The target is a DUF4440 domain-containing protein from Hyphomicrobiales.

Target sequence: MTSTLLDIARQEIVELHEFFVRWFVDDGSPAPDFSRFEKAMAADMTMIPPEGVILDRAAVVEHVRSARGKVAGDFSITIEDVWSAYEDQNSILACYVEVQWRNGQWSRRRSSVLLSKNSSAPLGIEWRHLHETWLQAPNASQAV

Starting binder sequence: MATRAERRRFRRAVRRELIRLFRASRTYGEFRASAERAYERMAGTPEERALFDDVFVNVSLELIFGVPVDDD

In silico complex, binder last:
């Protein structure tokens, strides 16, 4: 037994958020390969952000594509508290917290993602459904 | 060519409307259709169209991905 499905899911969640940081921020470095993100999205994937709108794959991919370099200033993402709510032979319902630092402000969203095995995906696992809620929305004021 | 204050007012109006429409929509298709109608209603000049497009991307980054973008 070398890697559990949870270990692979943790790695995928971390890697995809590393992609987002490098994709949204243009610091003069070459852009990361967009196909790393695109090939990880299942053909029938859906996403529900905290505001409740249901996005399909095309909407998610197009919004990521259009956002290259749109974020100036400080921006980083840390993934915390990854755990498995359900697994079977081919899928995992993984839960985690996405922590963002953005120009002096923290935000935290709690996410649940259904990830399924697909050998064509970059780490052999693809995003099928993502549902998120706020723990701490980006507009919260914090003393620095 | 609009002044900085006029551009800022237009951006705020577009942002407010797009957030309202996003929160009112069940699906992305409903949001997209209503946003296109807002675009047609609000953006009459080439400059206003460019500003609307920019705010659309910024609002989407914030509402979908949680990343605020400054809209000075």
């Amino acid at each position: 037994m070398t890697s559990t499905l949870l270990d692979i899911a943790r790695q995928e969640i971390v890697e995809l958020h590393e992609f987002f940081v490098r994709w949204f921020v243009d610091d003069g470095s070459p852009a990361p390969d967009f196909s790393r993100f695109e090939k990880a999205m299942a053909a029938d994937m859906t996403m529900i952000p905290p505001e409740g709108v249901i996005l399909d794959r095309a909407a998610v991919v197009e919004h990521v594509r259009s956002a290259r370099g749109k974020v100036a200033g400080d921006f980083s993402i840390t993934i915390e508290d990854v755990w498995s709510a359900y697994e079977d032979q081919n899928s995992i319902l993984a839960c985690y917290v996405e922590v963002q630092w953005r120009n002096g402000q923290w935000s935290r969203r709690r996410s649940s993602v259904l990830l399924s095995k697909n050998s064509s995906a970059p780490l052999g696992i693809e995003w099928r459904h993502l549902h998120e809620t706020w723990l701490q929305a980006p507009n919260a004021s914090q003393a620095v | 060519m609009a002044t900085r204050a006029e551009r800022r007012r237009f951006r705020r109006a577009v942002r407010r409307e797009l957030i309202r429409l996003f929160r009112a929509s069940r699906t992305y298709g409903e949001f997209r259709a209503s946003a296109e109608r807002a675009y047609e209603r609000m953006a009459g000049t080439p400059e206003e169209r460019a500003l609307f497009d920019d705010v659309f991307v910024n609002v989407s980054l914030e509402l979908i991905f949680g990343v605020p973008v400054d809209d000075d």

All structures and binding effects described here are computed rather than measured.

The first candidate makes two replacements in the binder's C-terminal loop, G66H and V69D. G66 lightly brushes the target around R109 and W134, and V69 grazes target K70, V71 and R102. Placed in the starting sequence, the pair is predicted to shift binding very unfavorably. H66 reaches target P50, R109 and W134, and D69 finds no partner. The backbone hydrogen bond from binder I64 to target R109 disappears, suggesting that a side chain at 66 displaces the neighboring backbone.

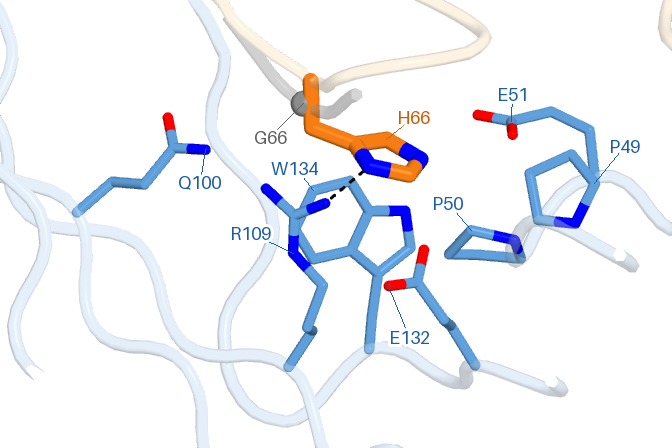
G66H near target P50, R109 and W134, with the old side chain gray, the new one orange and target residues blue. Only one of the repeated predictions is pictured each time, with dashes for its possible hydrogen bonds; the text follows the consensus of the predictions, so the two can differ.

Next come F22Y, R23I and R26K. Binder F22 rests on target P49, E51 and V53, R23 forms a salt bridge with target E51, and R26 hydrogen-bonds to target I54, backbone to backbone. This variant is modelled as a much worse binder than the parent sequence, the best design so far. K26 keeps the backbone bond, but Y22 leaves target P49, and uncharged I23 cannot form the salt bridge. Either loss may contribute.

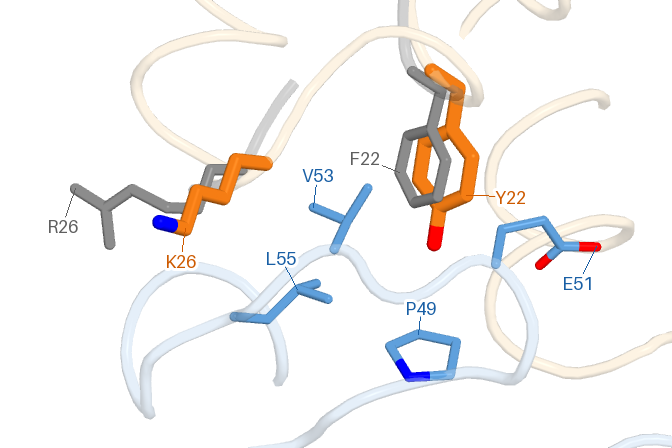
F22Y and R26K beside target P49, E51 and V53.

R26Y is then paired with V67F, which alters a binder valine lying against target F24, V71 and F75. Together they weaken predicted binding. Y26 preserves the backbone bond to target I54. F67 reaches target I77 and Q100 but leaves V71, while binder F65 slips off target F24. The added ring may be too bulky to share this hydrophobic patch with F65.

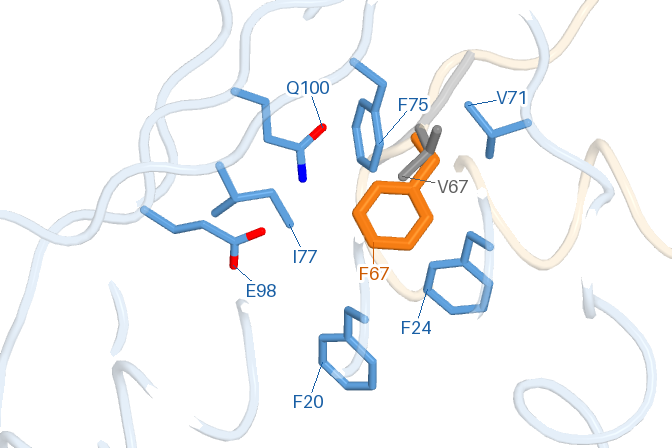
V67F among target F24, V71, F75 and I77.

The following candidate combines I64R and V67A. Binder I64 nestles against target M47, L55 and H63, and V67 covers the patch just described. The prediction is a far worse binder, and no reliable bound arrangement emerges. Placing a charge in largely nonpolar surroundings, close to the positive target R109, is a plausible cause.

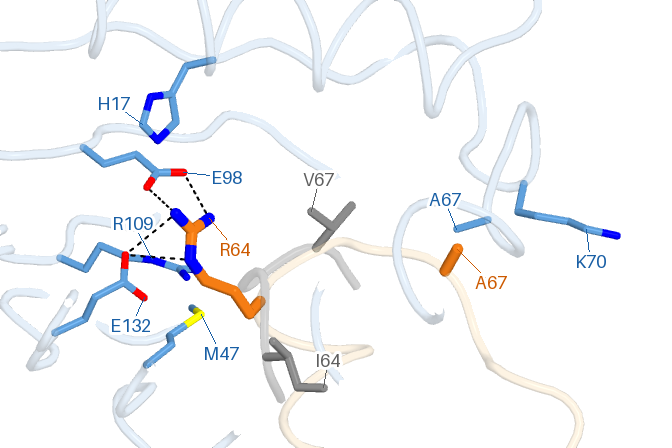
I64R and V67A with target M47, A67 and R109.

V67A appears again with F56I and L61M. Binder F56 leans on target H63, and L61 on target F24, A67 and K70. This variant's computed affinity is lower than that of the parent sequence. I56 loses its contact, M61 trades target K70 for H63, and the binder's new alanine no longer reaches target V71. Smaller side chains at 56 and 67 probably cover the surface less well.

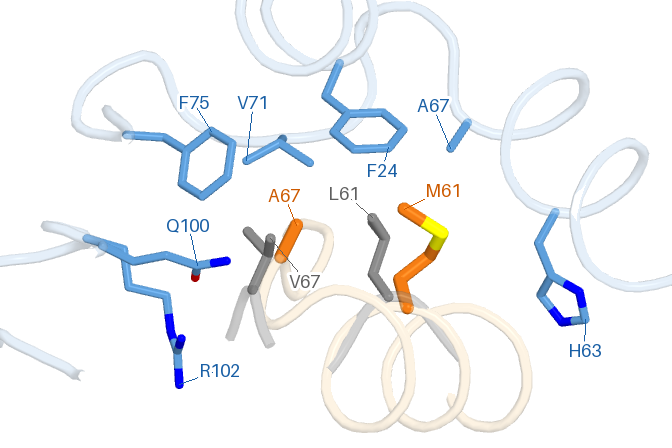
V67A and L61M near target F24, H63, V71 and F75.

Consider now E62F and V67I. Binder E62 has no lasting partner, while V67 meets target F24, V71 and F75. The pair improves predicted affinity and becomes the parent sequence. F62 settles against target P138 and A140, and I67 keeps the valine's partners. The gain may come from the newly covered nonpolar surface, a snugger fit from isoleucine's extra carbon, or both.

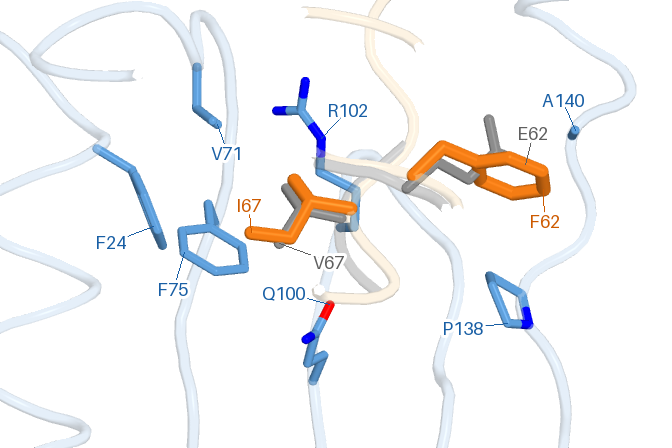
V67I and E62F with target F24, V71, F75, P138 and A140.

R23K, L61I and L63F follow. Binder R23 and L63 both contact target E51, and L61 now touches target F24, A67 and V71. In the parent sequence, these replacements shift modelled binding sharply for the worse. F63 stays by target E51, but K23 loses the salt bridge despite keeping its charge, and I61 leaves target F24 and V71. Side-chain shape seems to matter even between close chemical relatives.

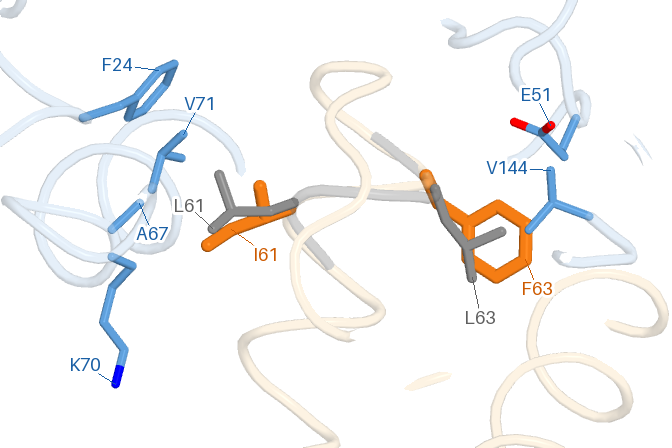
L61I and L63F near target F24, E51, A67 and V71.

Another candidate changes the same positions, using R23L, L61Y and L63I. It is predicted to be a much poorer binder than the parent sequence, and its placement on the target is too uncertain to interpret. Leucine cannot form a salt bridge with target E51, and tyrosine may overfill the space at 61, but neither explanation can be singled out.

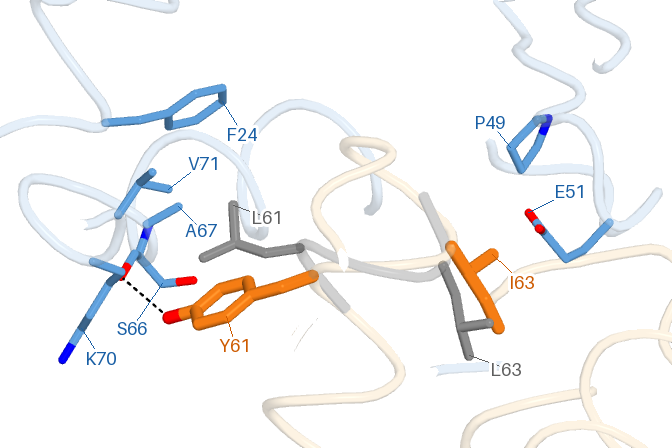
L61Y and L63I with target F24, E51, A67 and V71.

F22Y returns alongside I67P and D70N. Binder F22 lies by target P49, E51 and V53, I67 occupies the F24 patch, and D70 only skims target Q142 and A143. The combination greatly weakens predicted binding and yields no dependable model of the complex. Proline restricts the backbone and offers less nonpolar bulk, making I67P a reasonable suspect.

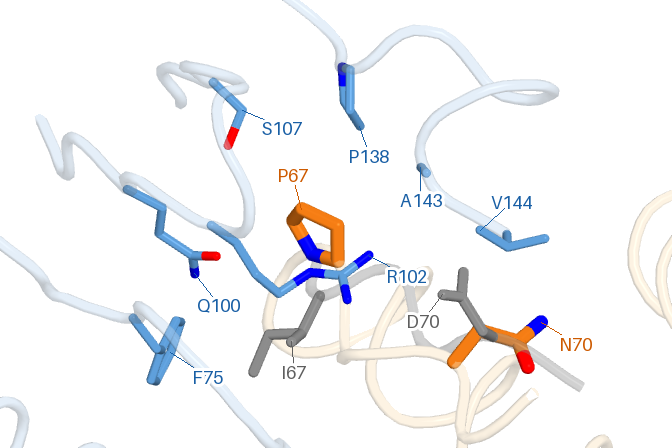
I67P and D70N near target F75, R102 and A143.

The next replacements are D54Y and L61Y. Binder D54 forms a salt bridge with target K70, and L61 sits against target F24, A67 and V71. The result is expected to bind far less well. Y54 makes no lasting contact, and Y61 hydrogen-bonds to target S66 while abandoning F24 and V71. Binder F56 and V57 also lose their contacts, so the new bond apparently cannot repay the disturbed packing.

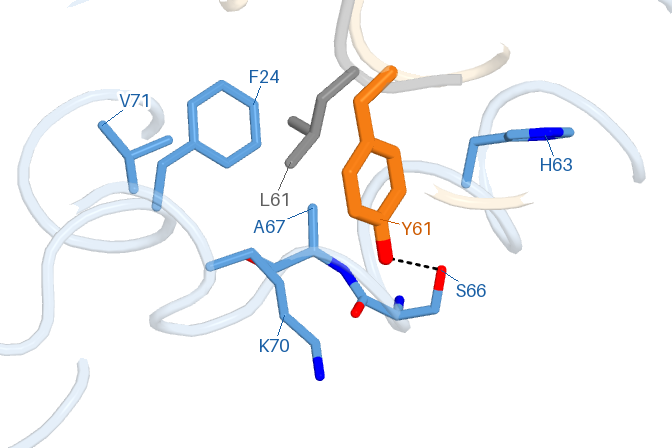
L61Y beside target F24, S66, A67 and V71.

T27V, E36D and E40A alter the binder's second helix and the loop before it. T27 grazes target V53 and I54, and neither glutamate engages the target. This variant's predicted affinity is higher, and all three replacements are carried forward. V27 now rests against target I54, while D36 and A40 stay out of contact. Exchanging a hydroxyl for a methyl plausibly suits that nonpolar neighbor, although indirect help from the other replacements is possible.

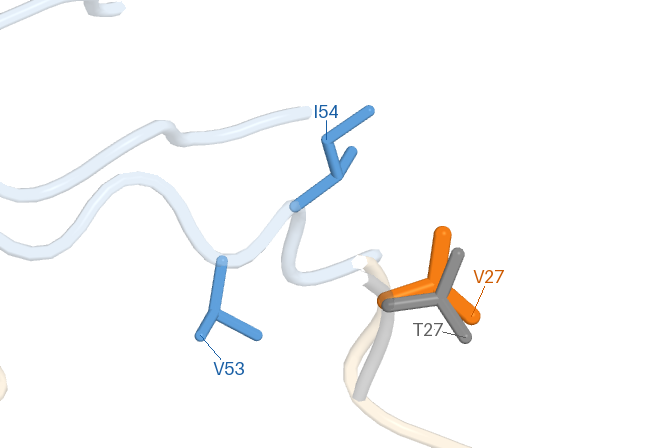
T27V beside target V53 and I54.

D54S, F56A and I64V each shorten a side chain. Binder D54 now only brushes target K70, F56 leans on target H63, and I64 meets target M47, L55 and H63. The set reduces computed affinity. S54 and A56 make no lasting contact, and V64 keeps target M47 and L55 but falls short of H63. Uncovering that histidine may explain the decline.

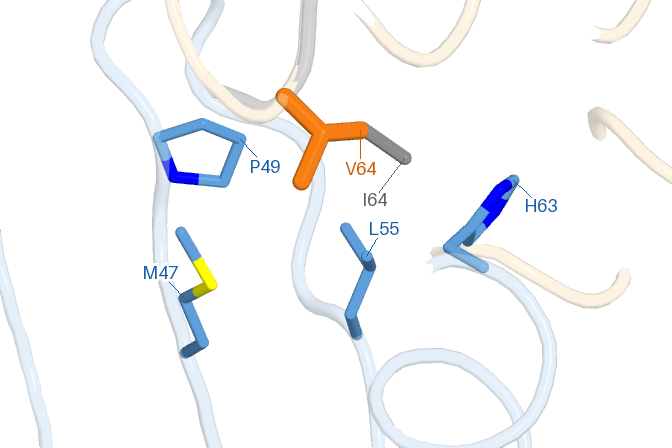
I64V with target M47, L55 and H63.

F65L and I67L come next. Binder F65 contacts target F24, H63 and V64, with backbone hydrogen bonds to target Q100 and R109, and I67 touches target F24, V71 and F75. Introduced into the parent sequence, the leucines shift predicted binding very unfavorably. L65 loses the bond to target Q100, L67 loses target F75, and binder F56 and V57 disengage. Hydrophobicity alone appears insufficient without the matching shape.

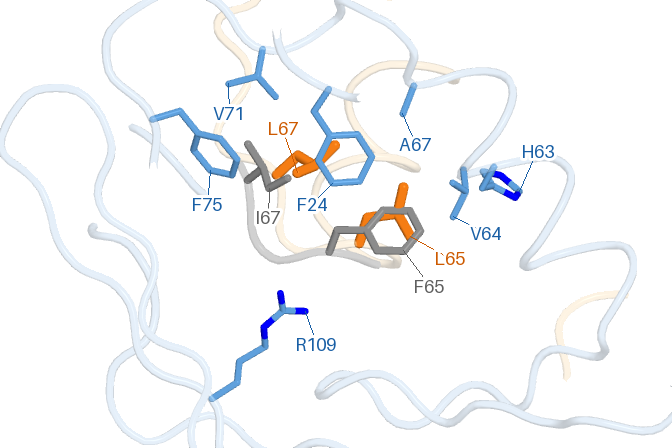
F65L and I67L among target F24, H63, V64 and F75.

A further candidate carries I19T, S60G and D70P. Binder I19 has no target partner, S60 hydrogen-bonds to target H63, and D70 skims target Q142. It is modelled as a better binder and becomes the parent sequence. T19 remains unengaged, G60 gives up the hydrogen bond, and P70 only brushes target R102 and Q142. Elsewhere, binder D54 regains its salt bridge and V57 reaches target S66. The replaced residues' contacts do not explain the gain, though proline may steady the tail.

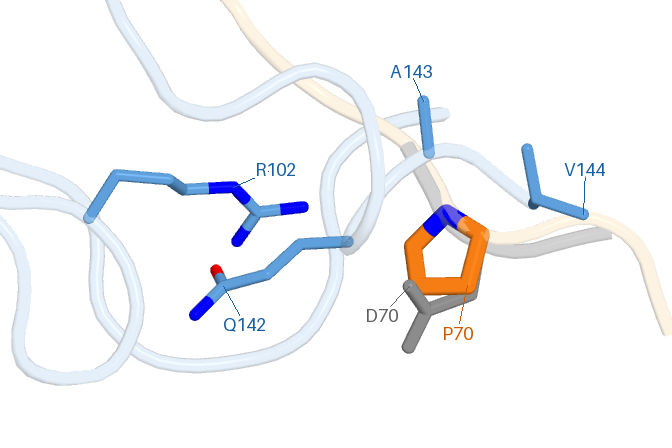
D70P near target R102 and Q142.

R26L, D54N and V57L are tested together. Binder R26 makes the backbone bond to target I54, D54 pairs with target K70, and V57 lies along target S66, A67 and K70. They leave predicted binding essentially unchanged and are not adopted. L26 and L57 keep the same contacts, while N54 loses the salt bridge, which is therefore either worth little or offset by the other replacements.

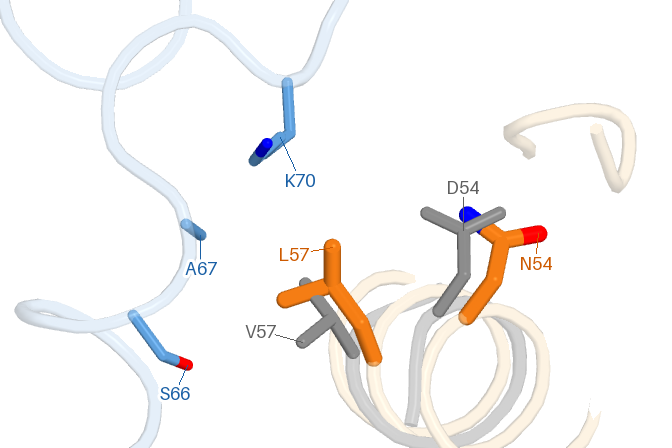
V57L and D54N beside target S66, A67 and K70.

Next are R32N, G66L and P68E. Binder R32 forms a salt bridge with target E62, G66 lies lightly by target R109 and W134, and P68 rests on target R102 and P138. The forecast is a far worse binder. N32 loses the bridge, and E68 keeps its backbone bond to target R102 but no longer packs against it. L66 reaches target P50, R109 and W134, and binder I64 loses its bond to R109, just as with H66. This repetition suggests that position 66 has little room for a side chain.

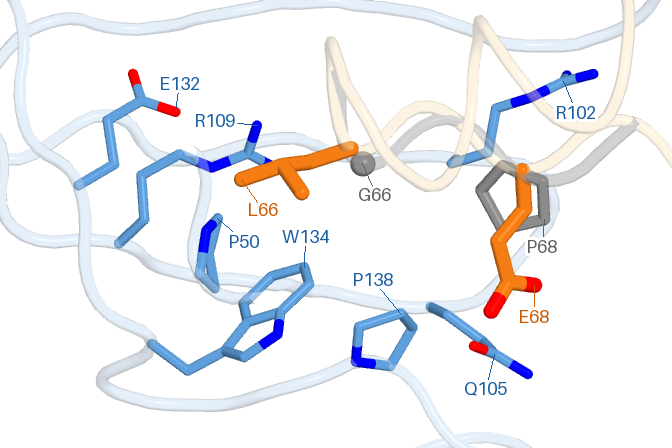
G66L and P68E with target P50, R102, R109 and W134.

Another candidate combines S25Y, Y28F and P70F. Binder S25 and P70 touch the target only faintly, whereas Y28 lies against target L55, A59 and H63 and hydrogen-bonds to the histidine. Computed affinity is lower than for the parent sequence. Y25 and F70 stay peripheral, and F28, lacking the hydroxyl, loses target H63 altogether. That loss is a likely contributor, and binder V27 also leaves target I54.

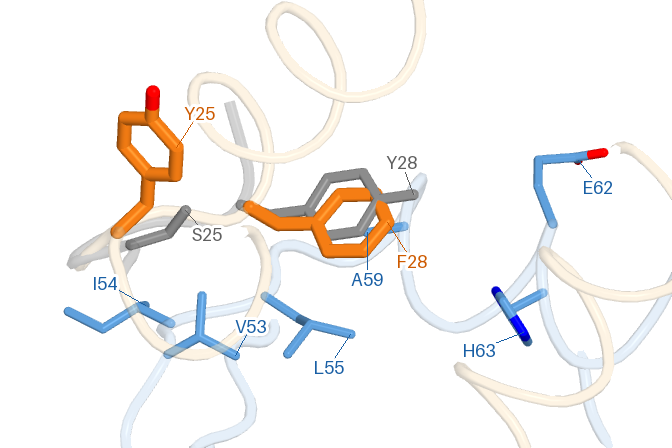
Y28F and S25Y near target V53, L55, A59 and H63.

R15S, F22S and L63V follow. Binder R15 has no target partner, F22 covers target E51 and V53, and L63 touches E51. The combination weakens predicted affinity. V63 keeps its contact, but S22 only grazes target V53, and binder R23 no longer packs against E51. Removing the ring probably leaves this target loop less well covered.

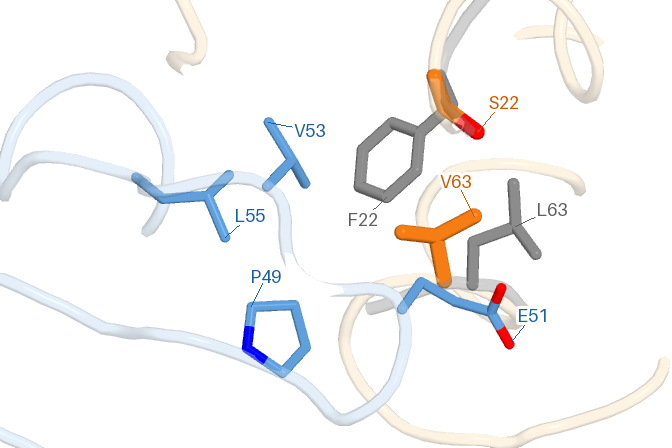
L63V and F22S beside target E51 and V53.

F22L, F56H and I64M alter the binder's contacts with target E51 and V53, with H63, and with M47, L55 and H63, respectively. In the parent sequence, they shift modelled binding strongly for the worse. L22 retains only target V53, H56 scarcely reaches target H63, and M64 exchanges target M47 for V60. Several modest mismatches in shape may be adding up.

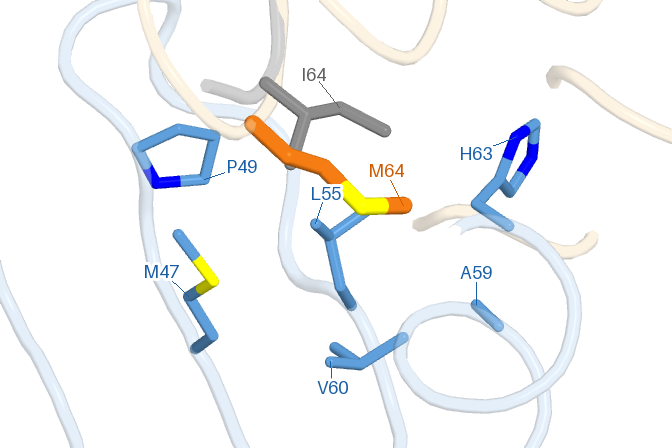
I64M among target M47, L55, V60 and H63.

The best design overall carries I19T, T27V, E36D, E40A, S60G, E62F, V67I and D70P. It is predicted to bind far better than the starting sequence, and its interface is modelled with confidence.

Final binder sequence: MATRAERRRFRRAVRRELTRLFRASRVYGEFRASADRAYARMAGTPEERALFDDVFVNVGLFLIFGIPVPDD

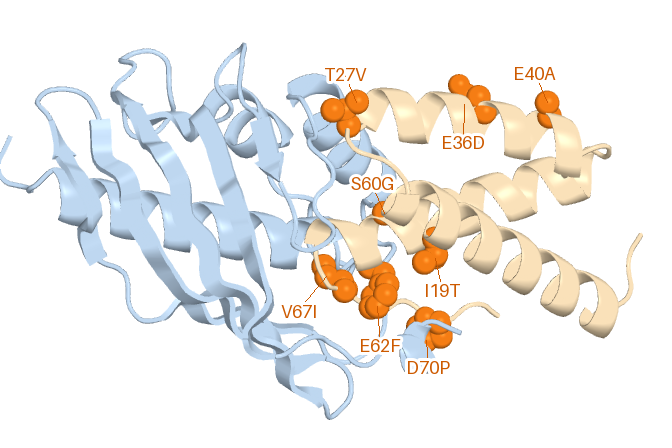
The final complex, with the target pale blue, the binder pale orange and side chains that differ from the start as orange spheres.

Because the replacements came in groups, the preferences at individual positions are inferences. The predictions favor a closely fitted hydrophobic core from the binder's third helix and following loop: leucine at 61, phenylalanine at 65 and isoleucine at 67 around target F24, and isoleucine at 64 against target M47, L55 and H63. They favor phenylalanine at 62 by target P138 and A140, with glycine at 66 and proline at 68 to preserve backbone bonds to target R109 and R102.

Along the target's loop from P49 to L55, the predictions favor binder F22, the R23 salt bridge to target E51, and nonpolar V27 beside target I54. Position 26 bonds through its backbone whichever side chain is tried. Target H63 appears best served by binder F56 and by Y28 with its hydroxyl, while the bond from S60 and the salt bridge from D54 seem dispensable. The changes to avoid are bulk at 66, charge at 64, an aromatic ring at 61 or 67, proline at 67, and shrinking or reshaping the core side chains, even with close chemical relatives.